A tryptophan, set in a helix between arginine and acidic residues, is the most distinctive feature of the site addressed here on a SnoaL-like protein from Actinomycetes. The binder is an antibody Fv. All structures and binding outcomes below are a model's predictions, not measurements.

Target sequence: MTAVHPNVETLRAVYRDLTCIGDHLDEHAVLHPATRAVDPDAGEVRGAAAVQRWEVDLVDSTDATLVMDVQHITANDHFGAVLGTLRARFGDQEFTEAFCGLWRFRDGRIVEHWENIYDPRRLAAIASADRRSG

Starting binder: VH: EVQLQQSGAEVVRSGASVKLSCTASGFERPPSEVHWVKQRPEKGLEWIGWILSKSKTTYVPKFQGKATMTADTSSNTAYLQLSSLTSEDTAVYYCNAIFYSRRGSENYWGQGTLVTVSA VL: DIVMTQSQKFMSTSVGDRVSITCKASQNVGRRVAWYQQKPGQSPKLMIYSAGRRFTGVPDRFTGSGSGTDFTLTISNMQSEDLADYFCQQSIGDNLTFGAGTKLELK

Structure prediction before any mutation:
Amino acid sequence: MTAVHPNVETLRAVYRDLTCIGDHLDEHAVLHPATRAVDPDAGEVRGAAAVQRWEVDLVDSTDATLVMDVQHITANDHFGAVLGTLRARFGDQEFTEAFCGLWRFRDGRIVEHWENIYDPRRLAAIASADRRSG
Amino acid sequence: EVQLQQSGAEVVRSGASVKLSCTASGFERPPSEVHWVKQRPEKGLEWIGWILSKSKTTYVPKFQGKATMTADTSSNTAYLQLSSLTSEDTAVYYCNAIFYSRRGSENYWGQGTLVTVSA
Amino acid sequence: DIVMTQSQKFMSTSVGDRVSITCKASQNVGRRVAWYQQKPGQSPKLMIYSAGRRFTGVPDRFTGSGSGTDFTLTISNMQSEDLADYFCQQSIGDNLTFGAGTKLELK
Repeated sequence: MTAVHPNVETLRAVYRDLTCIGDHLDEHAVLHPATRAVDPDAGEVRGAAAVQRWEVDLVDSTDATLVMDVQHITANDHFGAVLGTLRARFGDQEFTEAFCGLWRFRDGRIVEHWENIYDPRRLAAIASADRRSG
Repeated sequence: EVQLQQSGAEVVRSGASVKLSCTASGFERPPSEVHWVKQRPEKGLEWIGWILSKSKTTYVPKFQGKATMTADTSSNTAYLQLSSLTSEDTAVYYCNAIFYSRRGSENYWGQGTLVTVSA
Repeated sequence: DIVMTQSQKFMSTSVGDRVSITCKASQNVGRRVAWYQQKPGQSPKLMIYSAGRRFTGVPDRFTGSGSGTDFTLTISNMQSEDLADYFCQQSIGDNLTFGAGTKLELK
């Protein structure tokens, strides 16, 4: 049994609470949204502040229902992968899908993250339909 | 009552430095992020940078070397130091504190501090 | 840097009017646009985030719309307390940037 890699601990903390990601971001970190292949407006999110706001906005949009059920984490000095199930409610829509998070690290800091989900079209449709009442 | 109080207006000479403060009161915990924003009437709002969790700082490139952000957790005070002041630094400077919550983020602004750089 | 352009520096309006303030990004920013209100002598106040989501406590007469490069803040049934400067802001690039602002004035 080897000791747990620090980047594994970082990913465990991030998936426990996405709003904490900023503690681990490189200044120039880049996030690639899960819907990037199906939504022309889902471009890269560049910079630590922008990535932090992206994750906070995601959490806020689910009205505190977001759960990232992590099944597996692996990481080394340069890369990490997380497999699990995302559960959330967007407005009145229940959403449950398998996800794979891919992560790039440099010196223990997150420099790049790819969000991947089984059905990005379904997520894009739910996200575009989800609006707070009013 | 939650409140961000910024230090008072400053009149400083060109070439000098100034250190502005932003003190949080009425909070049960420290803010998750503190951001600094510069405002000049003709240039609008400019983001300077932010401190995450009181340790990690990120600066917009044009402010690297100009601005230094620090924080003191014992007094819940964030600081912005501006160096080598010129007339371009005459502006109102705001602090903006953000508190993360699973029920939604809280977003507070200080009242702003006017810095006037004299020749 | 991503430039956020608000083509109207001033807009004249009356109480009860429907007002639309536009903002154009120099490149695709998705829905990563916020709107801030600033009254004379006051700090900015977050009104809209993620292009169309109202921040807590913001009246429902404020609506945001758009994605990609073109964004609009609409105030239905304009009230006297809505007279202010309005700034758009993008949060997708390396550097967060604001538009130059649009000031609402009474006719």

Numbering runs sequentially along each chain and follows no antibody scheme. Initially, heavy-chain Tyr100 lies against target Thr19, Gln52 and Val56, while light-chain Arg32 rests on that tryptophan, target Trp54. Each candidate is built on the running best, at first the starting design, and its mutations are kept only if it improves on that design.

The first candidate carries light-chain Asp94→Ile in CDR-L3, where the aspartate forms a backbone-to-backbone hydrogen bond with target Arg46. With this mutation, the predicted affinity stays about where it was, and the starting design is retained. Isoleucine finds no lasting contact and the pose shifts. Heavy-chain Ser105 loses target Asp60 while light-chain Arg31 reaches target Arg131, so losses and gains may cancel.

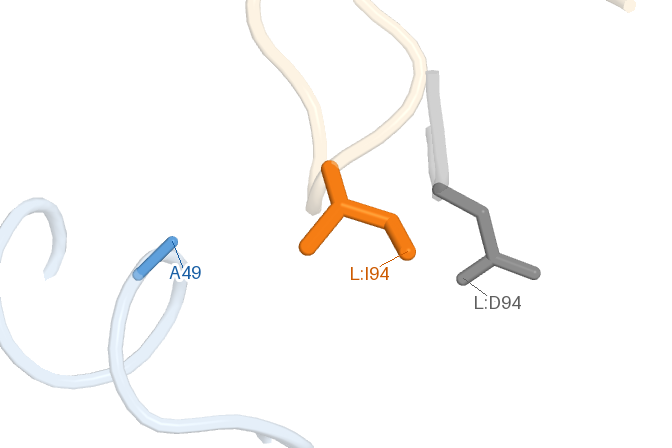
Light-chain Asp94→Ile near target Ala49, with the previous binder laid onto the new pose, the old side chain gray, the new one orange and target residues blue. Throughout, dashed lines are the polar contacts of just the one model drawn; a bond that most other predictions lack is treated as absent in the text.

Heavy-chain Thr58→Gly alters a CDR-H2 residue with no stable target contact. Seemingly, this variant's computed affinity is far higher, and it becomes the running best. Glycine makes no contact either, but the binder resettles: heavy-chain Glu33 forms a salt bridge with target Arg53, and heavy-chain Leu52 meets target Ala48, while some CDR-H3 contacts lapse. The benefit appears indirect, perhaps arising from greater backbone freedom in CDR-H2.

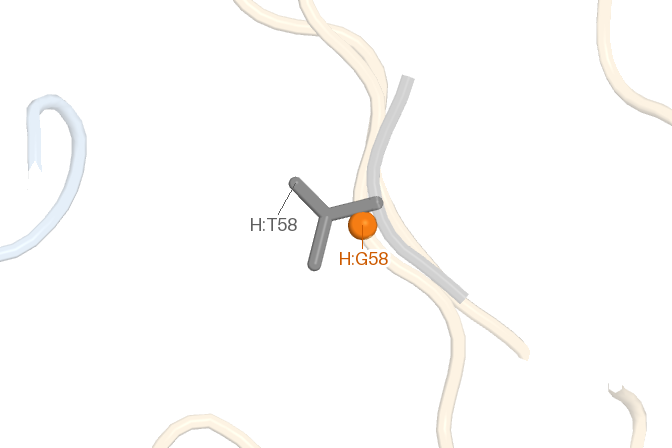
Heavy-chain Thr58→Gly, with the previous binder laid onto the new pose and no target residue near enough to draw.

The next candidate combines heavy-chain Glu106→Arg with light-chain Gly93→Asn, replacing residues that lack persistent target contacts. Per the model, the pair probably boosts affinity, and both mutations are carried forward. Light-chain Asn93 leans on target Arg46, whereas heavy-chain Arg106 stays free. The pose shifts, restoring the hydrogen bonding of heavy-chain Ser105 to target Asp60 but breaking the salt bridge to target Arg53. The charge reversal may suit this acidic surface, although neither mutation can be credited separately.

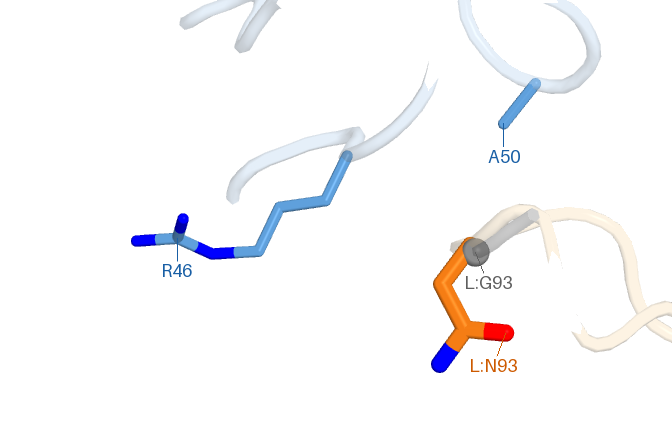
Light-chain Gly93→Asn beside target Arg46 and Ala50, with the previous binder laid onto the new pose.

Heavy-chain Ser53→Gly removes a CDR-H2 side chain from a residue that hydrogen-bonds to both the backbone and the carboxylate of target Asp23. In predicted binding, the advantage goes to the running best. Glycine keeps no regular contact with the target. A hydroxyl is a good partner for a carboxylate, and its removal plausibly accounts for the decline.

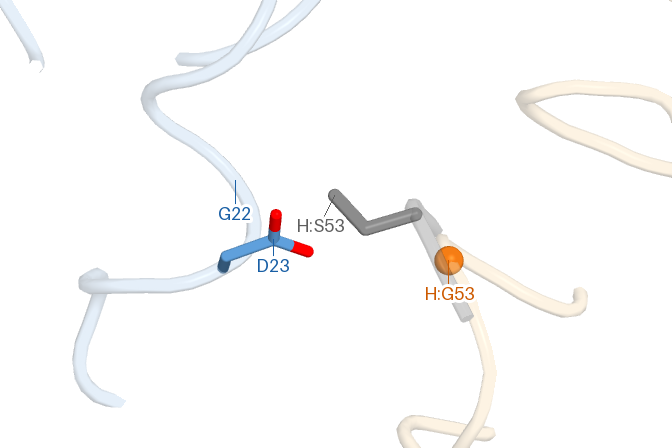
Heavy-chain Ser53→Gly beside target Gly22 and Asp23.

Heavy-chain Arg103→Phe comes together with light-chain Arg54→Gln. The former arginine only grazes target Ala64, and the latter brushes target Arg131 and Arg132. Per the model, this combination probably impairs recognition of the target. The phenylalanine settles against target Ala64 and the glutamine makes no lasting contact, while heavy-chain Tyr100 and Ser105 release target Thr19 and Asp60, respectively. A disturbed CDR-H3 or reduced positive charge could be responsible, but the two mutations are not separated.

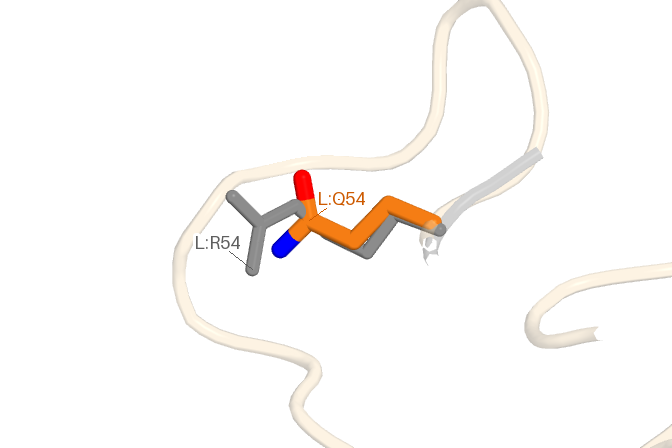
Light-chain Arg54→Gln, with the previous binder laid onto the new pose and no target residue within drawing range.

Light-chain Gly30→Lys changes a CDR-L1 residue in glancing contact with target Asp41. With this mutation, the modelled affinity falls sharply. Lysine lies against target Asp41 without forming a salt bridge, while light-chain Ser67 loses its packing on that aspartate and light-chain Ile92 leaves target Val45. A long side chain probably crowds a place where glycine lets the loops approach closely.

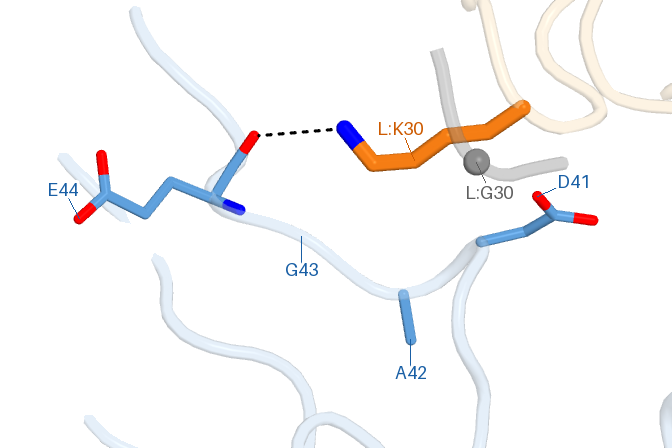
Light-chain Gly30→Lys beside target Asp41, Ala42, Gly43 and Glu44.

Heavy-chain Arg103→Trp revisits the CDR-H3 arginine that skims target Ala64, this time alone. The variant's predicted affinity appears far lower than that of the running best. Tryptophan finds no stable partner, and the CDR-H3 contacts with target Thr19 and Asp60 disappear, as they do in the phenylalanine candidate. Arginine may matter here through its charge or its effect on loop shape, which an aromatic ring would not reproduce.

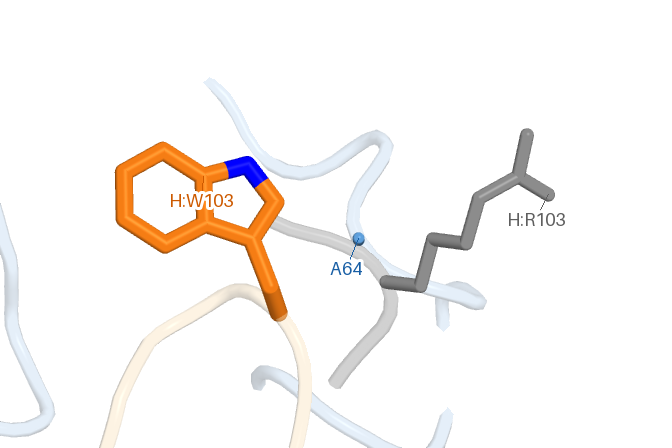
Heavy-chain Arg103→Trp near target Ala64.

Light-chain Arg32→Leu replaces the CDR-L1 residue that lies on target Trp54 and forms a salt bridge with target Asp57. Per the model, it probably lowers affinity. Leucine keeps the tryptophan contact and adds target Val45, but cannot pair with the aspartate. The extra nonpolar contact apparently fails to repay the lost charge interaction.

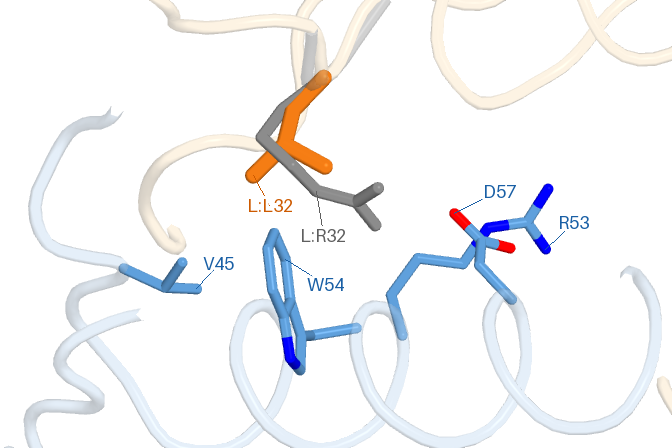
Light-chain Arg32→Leu among target Val45, Arg53, Trp54 and Asp57.

Heavy-chain Ser105→Met alters a CDR-H3 residue that hydrogen-bonds to target Asp60 through both backbone and side chain. The computed binding comparison strongly favors the running best. Methionine only brushes the aspartate, and light-chain Tyr49 loses its packing there as well. The position seems to need a small hydrogen-bond donor, and methionine is longer and lacks the hydroxyl.

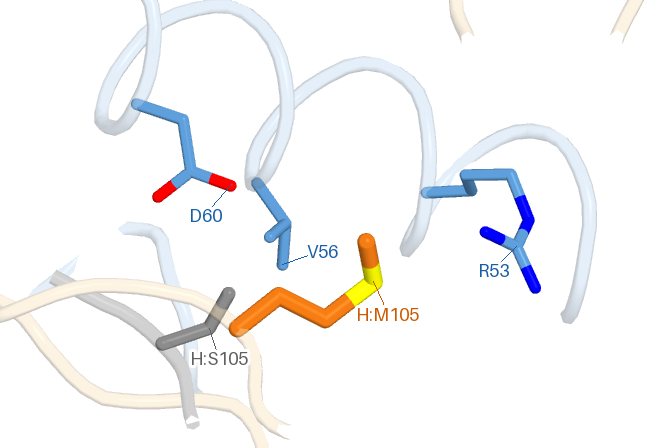
Heavy-chain Ser105→Met near target Arg53, Val56 and Asp60.

Heavy-chain Lys56→Ser shortens a CDR-H2 residue that hydrogen-bonds to the backbone of target Leu25. Per the model, this probably impairs recognition severely. Serine makes only a marginal contact with target Glu27, and CDR-H3 again lets go of target Thr19 and Asp60. The lysine's reach, and perhaps its charge beside an acidic stretch, probably help hold this edge of the interface.

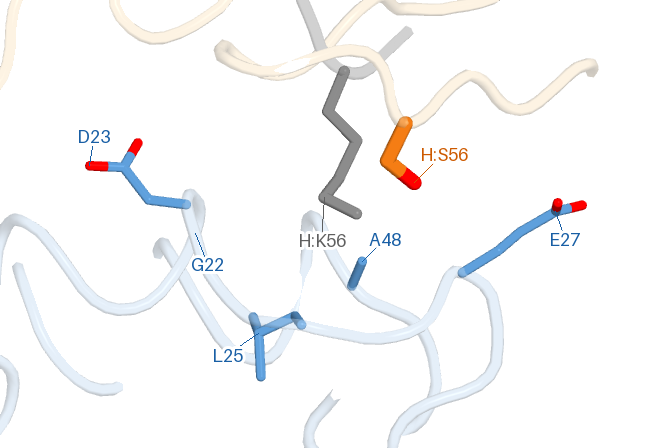
Heavy-chain Lys56→Ser near target Gly22, Asp23, Leu25, Glu27 and Ala48.

Light-chain Arg32→Tyr puts an aromatic ring in place of the arginine that engages target Trp54 and Asp57. With this mutation, the predicted affinity falls. Like leucine, tyrosine contacts target Val45 and Trp54 but forfeits the salt bridge. The shared result suggests that packing on the tryptophan is insufficient without a positive charge for the aspartate.

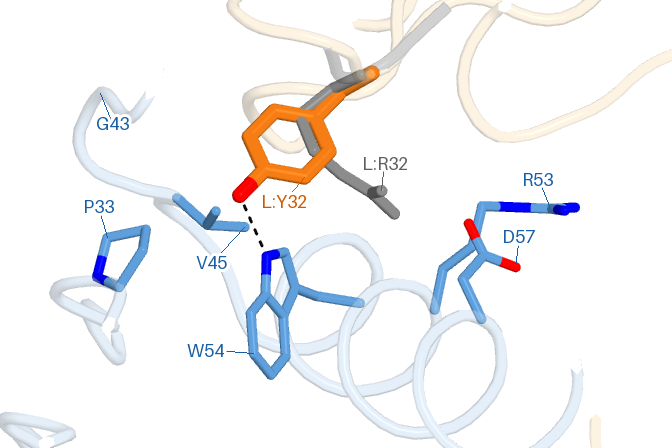
Light-chain Arg32→Tyr among target Pro33, Gly43, Val45, Arg53, Trp54 and Asp57.

Light-chain Arg31→Asn replaces a CDR-L1 residue that forms a salt bridge with target Asp39 and rests against target Ser128. Seemingly, the variant's modelled affinity is higher, and it becomes the running best. Asparagine itself only grazes target Trp54, but contacts form elsewhere: light-chain Asn28 bonds to the backbone of target Asp41, light-chain Arg53 pairs with target Asp130, and heavy-chain Glu33 bonds to target Gln52. The smaller, neutral residue may let the binder seat better, outweighing the lost salt bridge.

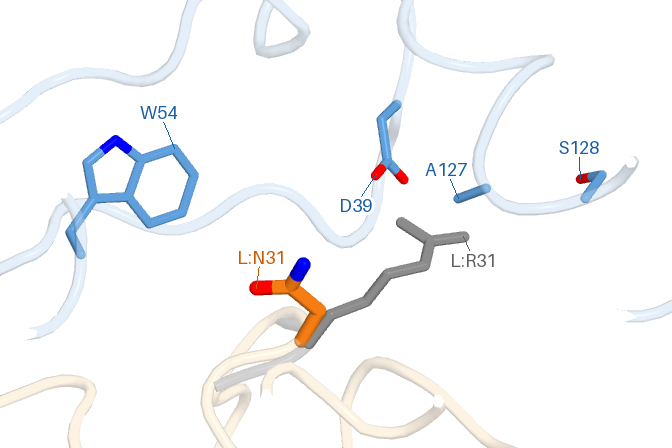
Light-chain Arg31→Asn near target Asp39, Trp54, Ala127 and Ser128.

Light-chain Arg32→Leu is tried on this new background, where the arginine still engages target Trp54 and Asp57. Per the model, it probably lowers affinity here too. Leucine again contacts target Val45 and Trp54, and the aspartate loses both its salt bridge and its hydrogen bond from light-chain Ser50. This strengthens the inference that target Asp57 needs a charged partner.

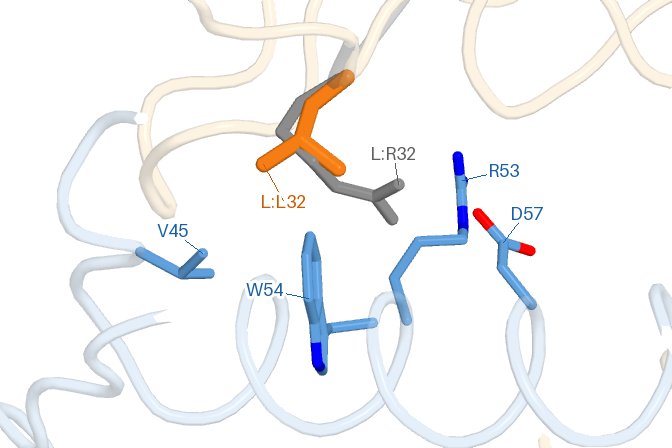
Light-chain Arg32→Leu, in the binder carrying light-chain Asn31, among target Val45, Arg53, Trp54 and Asp57.

Light-chain Asp94→Lys reverses the charge of a residue that now hydrogen-bonds to the backbone of target Ala48, Ala49 and Ala50, as well as that of Arg46. In predicted binding, the running best has a large advantage. The model cannot place this variant reliably, so no new contacts can be assigned. The alanines begin a helix, whose exposed backbone amides generally welcome a carboxylate and disfavor a cation. Since isoleucine is tolerated in the starting design, the added positive charge is a likelier cause than loss of the aspartate alone.

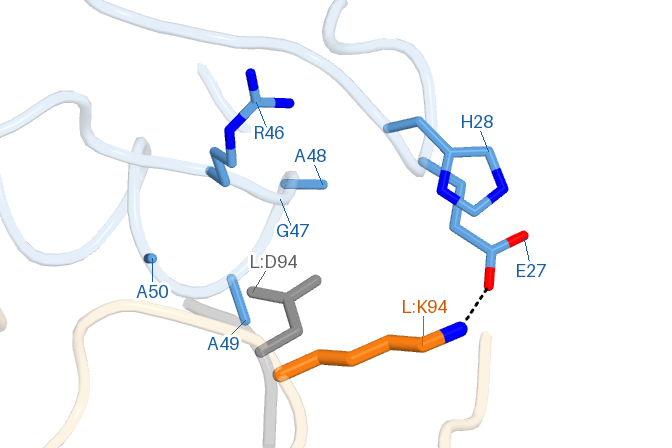
Light-chain Asp94→Lys near target Glu27, His28, Arg46, Gly47, Ala48, Ala49 and Ala50.

Heavy-chain Ser105→Arg returns to the serine that hydrogen-bonds to target Asp60. Per the model, it probably impairs recognition greatly. Arginine does form salt bridges with target Asp57 and Asp60, but heavy-chain Tyr100 loses its contact with target Thr19 and its hydrogen bond to target Gln52. As with methionine, a long side chain seems to unsettle CDR-H3, even when its charge is complementary.

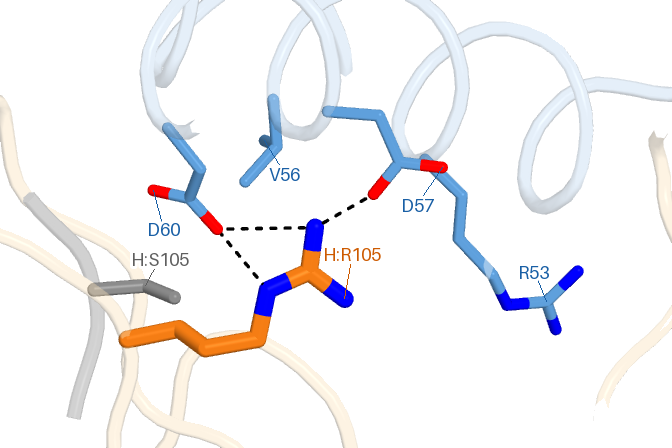
Heavy-chain Ser105→Arg near target Arg53, Val56, Asp57 and Asp60.

Light-chain Asn28→Lys is paired with light-chain Asp94→Gly. The asparagine bonds to the backbone of target Asp41, and the aspartate to that of target Arg46 and the three alanines. With both mutations, the computed affinity is essentially unchanged, and neither is kept. Lysine bonds to the backbone of target Pro40, while glycine retains only the bond to target Arg46. Heavy-chain Trp47 and Trp50 gain packing on the alanine-rich helix and may compensate. The aspartate thus looks dispensable, although the two mutations could offset each other.

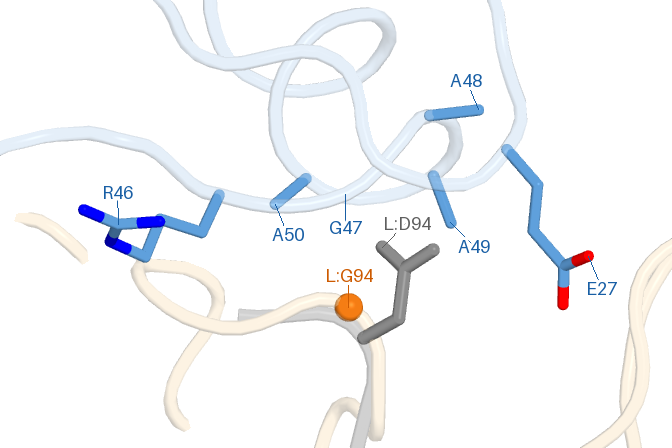
Light-chain Asp94→Gly near target Glu27, Arg46, Gly47, Ala48, Ala49 and Ala50.

Light-chain Ile92→Asn changes a CDR-L3 residue that lies along target Gly43, Glu44 and Val45 and pairs with the backbone of target Arg46. The variant's predicted affinity appears about the same, so the running best stands. Asparagine preserves the backbone pairing and adds a hydrogen bond to the backbone of target Glu44. That polar contact may make up for the lost packing.

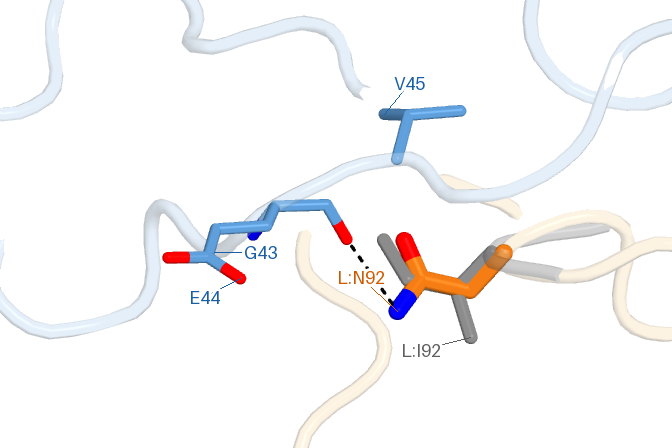
Light-chain Ile92→Asn beside target Gly43, Glu44 and Val45.

The best design overall carries heavy-chain Thr58→Gly and Glu106→Arg with light-chain Arg31→Asn and Gly93→Asn. It is predicted to bind far better than the starting design, through a confidently modelled interface.

Final binder: VH: EVQLQQSGAEVVRSGASVKLSCTASGFERPPSEVHWVKQRPEKGLEWIGWILSKSKTGYVPKFQGKATMTADTSSNTAYLQLSSLTSEDTAVYYCNAIFYSRRGSRNYWGQGTLVTVSA VL: DIVMTQSQKFMSTSVGDRVSITCKASQNVGNRVAWYQQKPGQSPKLMIYSAGRRFTGVPDRFTGSGSGTDFTLTISNMQSEDLADYFCQQSINDNLTFGAGTKLELK

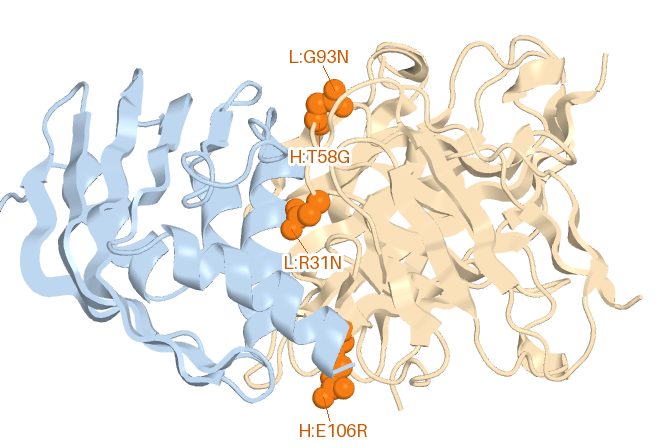
The whole final complex, with the target pale blue, the binder pale orange and side chains that differ from the start as orange spheres.

The predictions favor a binder that gives the target's aspartates closely fitted partners: arginine at light-chain position 32 for target Trp54 and Asp57, and small hydroxyl-bearing residues at heavy-chain positions 105 and 53 for target Asp60 and Asp23. They also favor a lysine at heavy-chain position 56 to reach the backbone of target Leu25, and arginine at heavy-chain position 103 despite its scant contact. Glycine is preferred at heavy-chain position 58 and light-chain position 30, and asparagine over arginine at light-chain position 31. Heavy-chain Tyr100 and light-chain Tyr49 and Arg53 also carry the modelled interface, though none is varied here.

Light-chain positions 92 and 94 pair with the backbone of target Arg46 and appear more tolerant of side-chain changes. The predictions disfavor lysine at light-chain positions 30 and 94, long side chains at heavy-chain position 105, aromatic residues at heavy-chain position 103, and trading the salt bridge at light-chain position 32 for nonpolar packing.